# Mutating a minibinder against Streptomyces GrpE

The target was GrpE from Streptomyces, a nucleotide exchange factor for the chaperone DnaK. The sequence used may represent a single domain.

Target sequence: MLTALLPVLDAVDRACEHEPITPGLKDITSTLETQLATLGMREVGEEGEKFDPTRHEAVTHHLDTTARHLTCTKVLRSGYRLGDRLLRPAYVEVTGPPPADGQPGPERTTGGRQPG

The starting design was a minibinder of 94 residues: GSSYTKLPPVTFKDDNGFSAVADAELVEDKDYVAHVYYARITEKDGKKEKTATVLIVLRRKKDDKEWNVKVVGPNVKDFKGLKAFIDYLKKQAQ

Predicted structure:
């Protein structure tokens, strides 16, 4: 039942991206969010949070030498949970440090890329 | 919340110039278990060498036996079950 509402929530998010937010639209979206929260429905996926494959689906990844771990750097589609139950995962772009390849060993030669 | 357990890195090398080195991590919550492999893949074709980074996520519900495999590189590929994923890998190694 509540899963059928997810496309509606996605459409609201898209409308908010394309138009200046008016007081009326803000009131409608706040009211909707409050009513869903009363039913125990919560959003999943926030920029900057650690990648969690139990509730996030990675659709692309980026390398960043300053990253310390796999991080959700963009939420492409929000996920939702109802209480403790995941209704759907968030779709995210993930950024991480270059994968560890250890120190250069005698047998490991990787042209064109810097280690870690 | 979820628990994260780092695993020893995984390495793989075959006779066809394919090799991979991956960071590995186990992630669990109450309902799901997932394995995350964050890999550097190297392919040697004669004197040319190509490298790519790929994120491989295996995920299933704890009460289910079937893994879902998602391979995130330049393209995203999904596989239902480990057999489908292994068969795909065998075809790529030809």
């Amino acid at each position: 039942m509540l899963t059928a509402l997810l496309p509606v929530l996605d459409a609201v998010d898209r409308a908010c991206e394309h138009e200046p937010i008016t007081p009326g639209l803000k009131d409608i979206t706040s009211t909707l969010e409050t009513q869903l929260a009363t039913l125990g429905m919560r959003e999943v996926g926030e920029e900057g949070e650690k990648f969690d494959p139990t509730r996030h689906e990675a659709v692309t990844h980026h390398l960043d030498t300053t990253a310390r771990h796999l991080t959700c750097t963009k939420v492409l589609r929000s996920g939702y949970r109802l209480g403790d139950r995941l209704l759907r995962p968030a779709y995210v772009e993930v950024t991480g440090p270059p994968p560890a390849d250890g120190q250069p060993g005698p047998e490991r030669t990787t042209g064109g890329r810097q280690p870690g | 919340g979820s628990s994260y357990t780092k695993l020893p890195p995984v390495t793989f090398k075959d006779d066809n110039g394919f090799s991979a080195v991956a960071d590995a991590e186990l992630v669990e919550d109450k309902d799901y278990v997932a394995h995350v492999y964050y890999a550097r893949i190297t392919e040697k074709d004669g004197k040319k060498e190509k490298t790519a980074t790929v994120l491989i996520v295996l995920r299933r519900k704890k009460d289910d036996k079937e893994w879902n495999v998602k391979v995130v590189g330049p393209n995203v590929k999904d596989f239902k079950g480990l057999k489908a994923f292994i068969d795909y890998l065998k075809k790529q190694a030809q």

The site on GrpE comprised a loop from K50 to R55, a neighbouring strand carrying E57 and H61, nearby residues such as L70, D84 and L86, and a proline-rich loop from P97 to G102. The binder faced it mainly with the side chains of its β-strands.

All structures and binding changes described here were computed, not measured in a laboratory. Each mutant was made from the running best, initially the starting design, and compared with it.

## V36A

Binding with V36A was predicted to worsen. The binder's V36, on strand 4, had packed against target P53, which alanine hardly reached. Binder K30 gained a salt bridge to target D84, but this apparently did not make up for the poorer cover over the proline ring. Valine was retained.

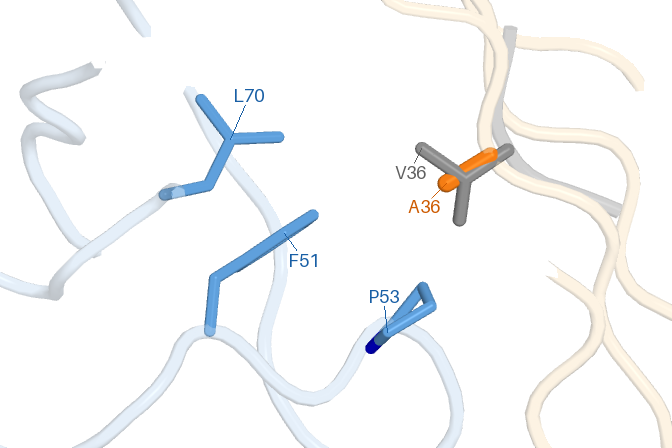
Binder mutation V36A near target F51, P53 and L70, with the old side chain in gray, the new one in orange and target residues in blue. Here and below, any dashes link polar atoms that lie close in one sampled model; the discussion ignores those that don't recur across predictions.

## Y32H, V54S, K70I and V72I

This mutant was expected to bind far more weakly than the running best, and it could not be placed reliably on the target. Binder Y32 had packed against target T54 and L86, while binder V54 only grazed target H61. On strand 6, binder K70 had formed a salt bridge with target E57, and binder V72 had rested on target A58, V59 and T60. Isoleucine cannot replace a lysine's charge, but the loss could not be assigned to any one mutation. All were discarded.

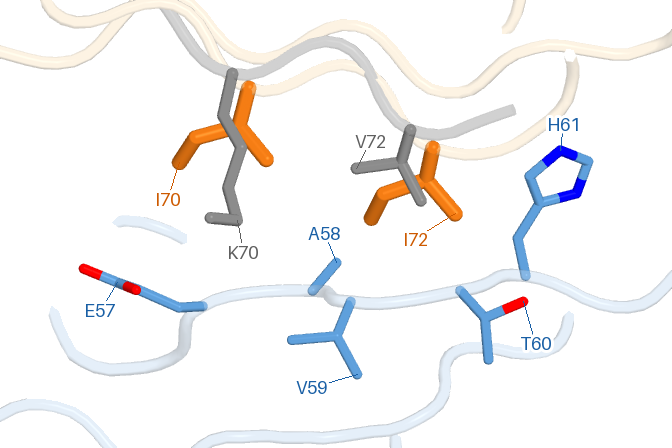
V72I and K70I laid onto the earlier design's pose, beside target residues E57 to H61.

## S19T, D23S, A39T and R59Y

Introducing these mutations greatly decreased the predicted affinity and left no dependable model of the complex. Binder S19 and A39 had made little or no contact. Binder D23 and R59 had formed hydrogen bonds to the backbone of target A100 and P53, respectively. Losing either bond might have mattered, and the group was dropped without separating their effects.

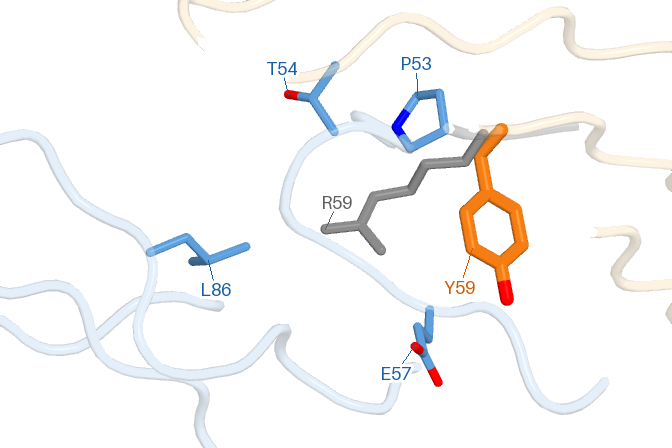
R59Y laid onto the earlier design's pose, near target P53, T54, E57 and L86.

## R59Q

Modelled binding with R59Q worsened sharply, and the binder's position became uncertain. Here the change to R59, on binder strand 5, stood alone. Glutamine can donate hydrogen bonds, but it is shorter than arginine and uncharged, so it may have been unable to hold the backbone of target P53 in the same way. The result also made R59Y a plausible cause of the preceding loss. Arginine stayed.

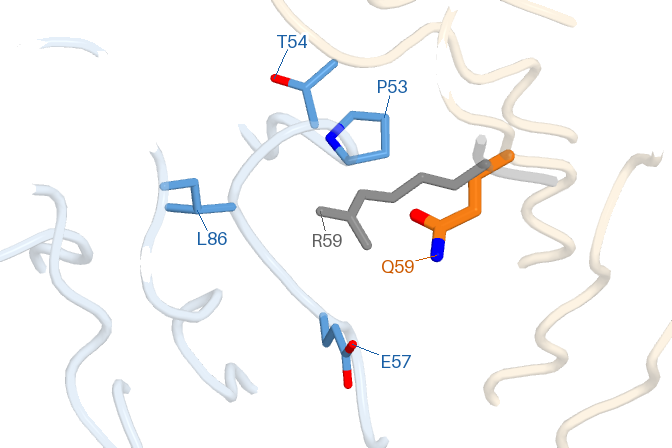
R59Q laid onto the earlier design's pose, near target P53, T54, E57 and L86.

## Y32F

The Y32F mutant was expected to bind more weakly than the running best, and its placement was unreliable. Phenylalanine preserved the ring that, on binder strand 4, had packed against target T54 and L86, and removed only the hydroxyl. No hydrogen bond to the target had been seen for that group, so the contacts did not explain the loss. Tyrosine was kept.

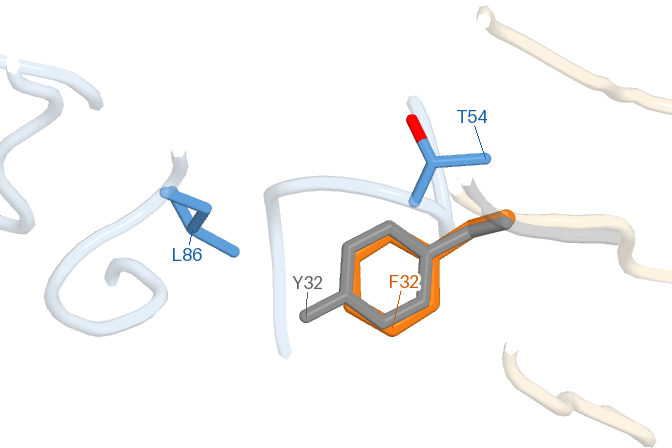
Y32F beside target T54 and L86.

## D23F, V27R, T42I and L55V

Together, these mutations lowered the predicted affinity steeply, and no trustworthy arrangement emerged. Binder D23 had bonded to the backbone of target A100, and binder V27, on strand 3, had packed against target P53. Binder T42 had no steady contact, and binder L55 lay at the fringe of target F51, A58, H61 and L70. A long, charged arginine may have suited the proline surface poorly, although that mutation was not isolated. None was carried forward.

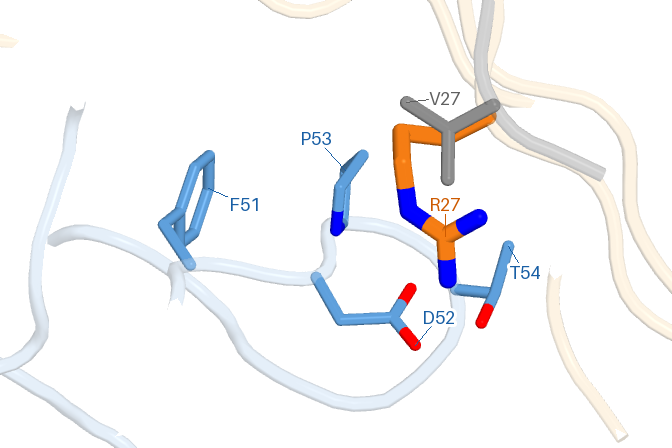
V27R laid onto the earlier design's pose, beside target F51, D52, P53 and T54.

## V57T

Binding with V57T was predicted to improve greatly. On binder strand 5, valine had packed against target F51, whereas threonine packed against both F51 and P53. Elsewhere, binder V21 met target D101, binder V27 reached target T54 and binder K30 paired with target D84, while binder V76 left target V59.

Threonine has nearly the shape of valine, with a hydroxyl in place of one methyl group. No hydrogen bond from it to the target appeared, so the gain may have come from a subtle reseating against the loop. This mutant became the running best.

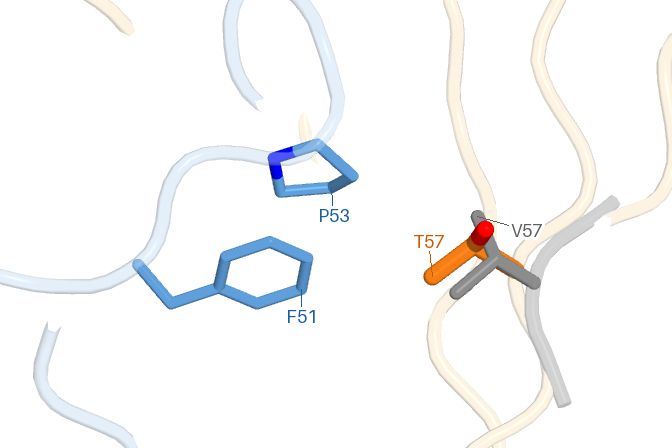
V57T against target F51 and P53.

## Y38E

The Y38E mutant was expected to bind on par with the running best. There, binder Y38 on strand 4 had packed against target H61, L70, P97 and P99, with hydrogen bonds to H61 and the P97 backbone. Glutamate retained only the packing on L70. Binder L55 moved from target V94 to H61, perhaps compensating in part. An extensively connected side chain thus appeared replaceable, but the mutation offered no advantage and was not adopted.

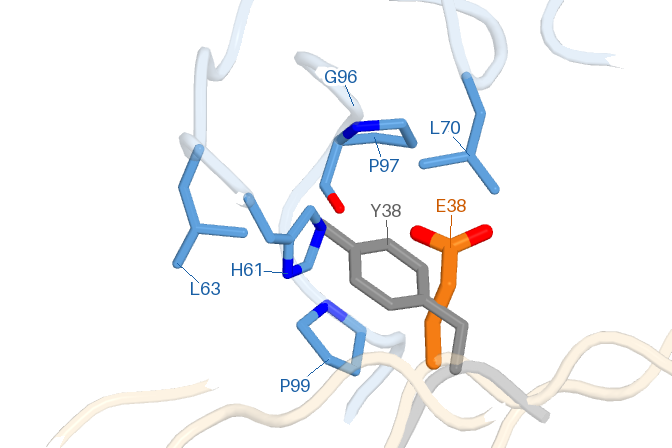
Y38E among target H61, L70, P97 and P99.

## V27E, E28D, V36T and R59Y

Introducing this set cut the predicted affinity severely and left the binding geometry unresolved. Binder V27 and V36 had both packed against target P53, and binder E28 had only brushed target T54. Binder R59 had bonded to the P53 backbone and leaned on T54. The mutant therefore made the cover over the proline more polar while also removing the arginine, and either could have been costly. It was set aside.

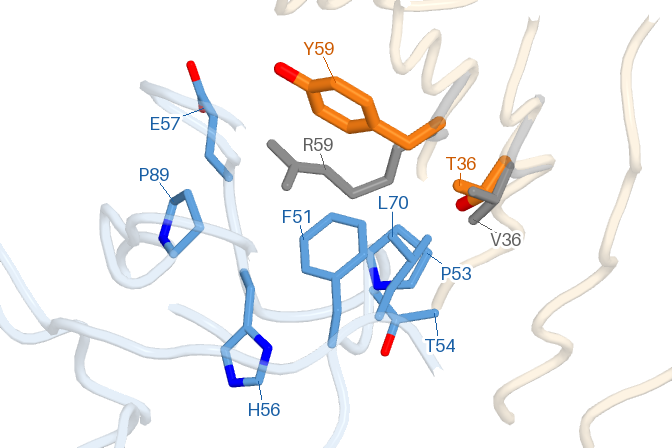
R59Y and V36T laid onto the earlier design's pose, around target F51, P53, T54 and L70.

## P9Q

Predicted binding with P9Q held steady. Binder P9 lay in a loop without lasting target contact, and glutamine only just reached target A100. So marginal an approach probably added little, and the running best was unchanged.

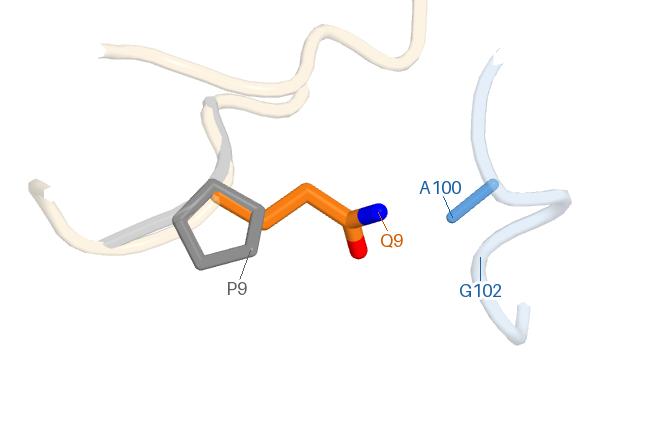
P9Q near target A100 and G102, with the old binder laid onto the new pose.

## P9M, D23Q, Y38F and R40K

This mutant was expected to bind much more weakly than the running best, and no reliable complex was obtained. Binder P9 had lacked steady contacts, and binder R40 had only skimmed target P99 and D101. Y38F removed the hydroxyl available for bonding to target H61 and P97, while D23Q altered the partner of the target's A100 backbone. Since Y38E had been tolerated, loss of the tyrosine's bonds alone seemed an insufficient explanation. The set was rejected.

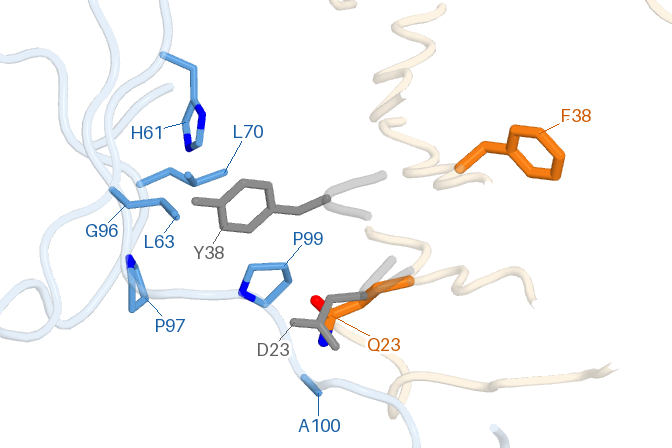
Y38F and D23Q laid onto the earlier design's pose, near target H61, P97, P99 and A100.

## K44V

Introducing K44V left the predicted affinity essentially unchanged. Neither residue at this position on binder strand 4 made steady contact with GrpE. Binder V21 and D23 lost their contacts with target D101 and A100 at no evident cost, suggesting that this edge of the interface contributed little. The mutation was not kept.

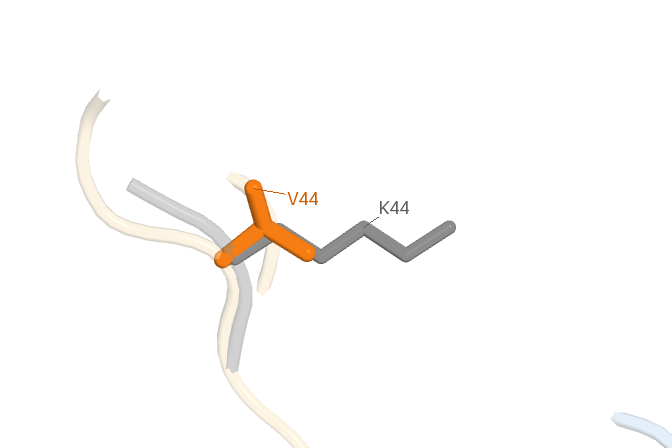
K44V with the old binder laid onto the new pose and no target residue close enough to be drawn.

## A34M

Binding with A34M was predicted to worsen greatly. Alanine on binder strand 4 had packed against target P53. Methionine touched both P53 and T54, but the binder shifted. Binder S2 lost its hydrogen bonds to target D52 and T54, and binder Y4 left target K50 while gaining a bond to D52. The larger side chain probably acted as a wedge, adding local contact at the expense of the overall fit. Alanine remained.

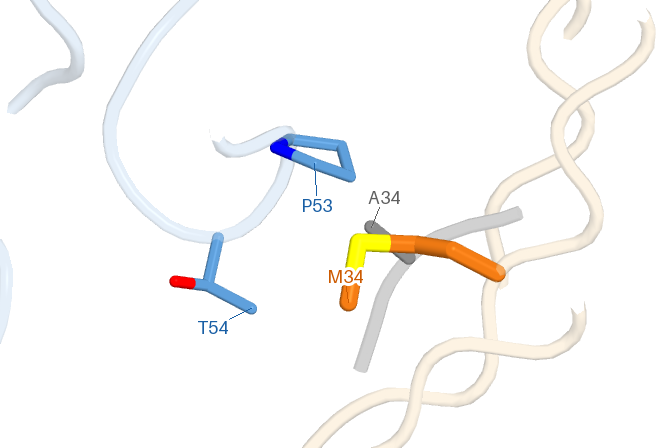
A34M against target P53 and T54.

## V21W

The V21W mutant was expected to bind about as well as the running best. Valine on binder strand 3 had packed against target D101, and tryptophan lay against A100 and G102 instead. These small residues in a probably flexible loop may have offered the large ring little to nestle into. The mutation was not carried forward.

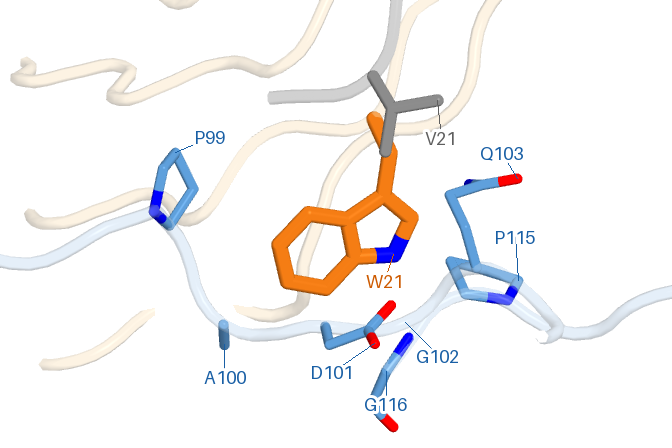
V21W beside the target stretch from P99 to Q103.

## D29Q, Y32N, A34Y and T57V

These mutations produced a large fall in computed affinity, with no credible placement of the binder. All affected residues facing the target's P53 and T54: binder D29 had hydrogen-bonded to T54, Y32 had packed on T54 and L86, A34 on P53, and T57 on F51 and P53. The mutant reversed the favorable V57T mutation and put a bulky ring where methionine had fitted poorly. Several causes were therefore plausible, and the running best stood.

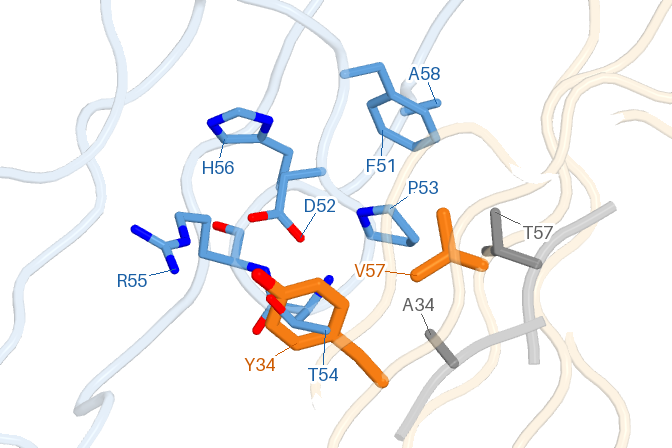
A34Y and T57V laid onto the earlier design's pose, around target F51, P53 and T54.

## D23S

Modelled binding with D23S stayed about level. Serine on binder strand 3 gave up the hydrogen bond to the backbone of target A100 and made no steady contact in its place. The bond thus appeared dispensable, making it less likely that D23 mutations alone had caused the earlier combined losses. Aspartate was retained.

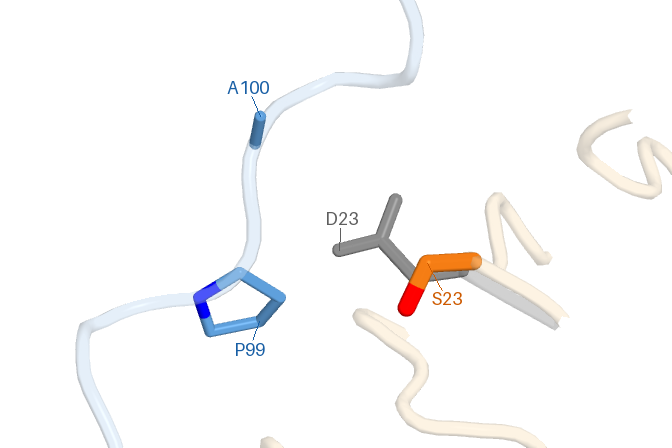
D23S near target P99 and A100.

## Y4M, D31N, V36A and Y38E

This mutant was expected to bind more strongly than the running best. On binder strand 1, M4 kept the packing on target K50 and D52 but lost the tyrosine's hydrogen bond to the F51 backbone. In a binder loop, N31 gained a hydrogen bond to the backbone of target D84, which aspartate had scarcely approached. Asparagine can donate such a bond and avoids placing a negative charge near an acidic residue.

Binder A36 made only faint contact with target P53. Binder E38 hydrogen-bonded to target H61 and packed against H61, L70, G96 and P99, and binder E25 gained a salt bridge to target K50. Alone, in other backgrounds, V36A had been unfavorable and Y38E neutral, so the gain could have come from the other mutations or from the combination. All were carried forward.

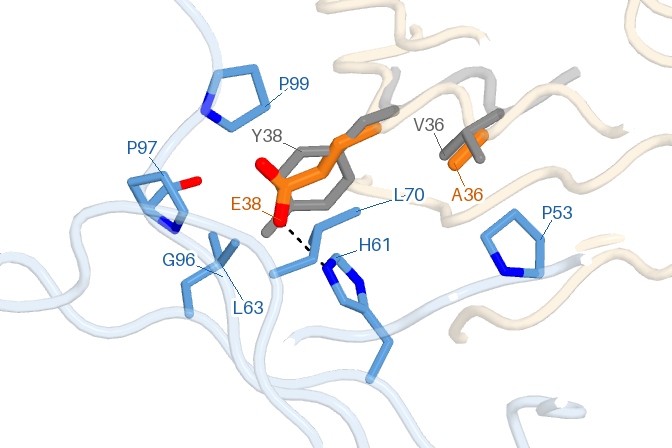
Y38E and V36A near target P53, H61, L70, G96 and P99.

## The final design

The best design overall carried Y4M, D31N, V36A, Y38E and V57T. It was predicted to bind far better than the starting design, and its interface was modelled with confidence.

Final sequence: GSSMTKLPPVTFKDDNGFSAVADAELVEDKNYVAHAYEARITEKDGKKEKTATVLITLRRKKDDKEWNVKVVGPNVKDFKGLKAFIDYLKKQAQ

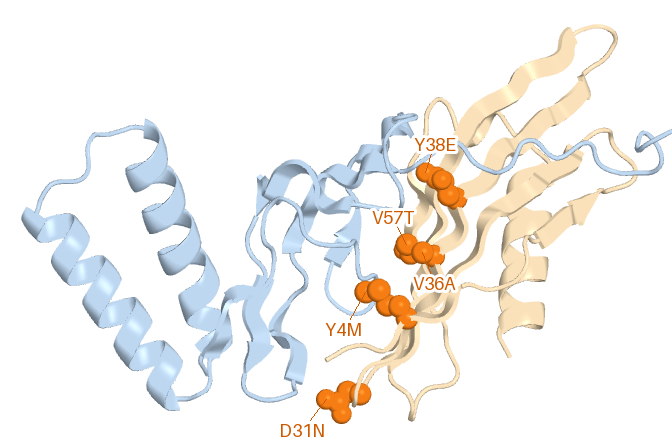
The final complex, with the target in pale blue, the binder in pale orange and side chains that differ from the start as orange spheres.

## What the predictions favor against GrpE

The predictions favored a close fit around target F51, P53 and T54. On the binder, this meant threonine rather than valine at 57, a small residue at 34, arginine at 59 to reach the P53 backbone, and tyrosine at 32 against T54 and L86. Bulk at 34, glutamine at 59 and phenylalanine at 32 were the changes most clearly to be avoided. Position 36 appeared to depend on context, since alanine was unfavorable alone but was accommodated in the final design.

Around this centre, the final model paired binder E25, K30, R40 and K70 with the opposite charges of target K50, D84, D101 and E57. Binder V27 covered target P53, N31 bonded to the target's D84 backbone, and V72 lay along target A58 to H61, though none of these was tested alone. Binder position 38 accepted tyrosine or glutamate beside target H61, while single mutations at 9, 21, 23 and 44 made little difference. Overall, the predictions favored preserving the snug fit around target P53 over adding bulk or contacts at the periphery.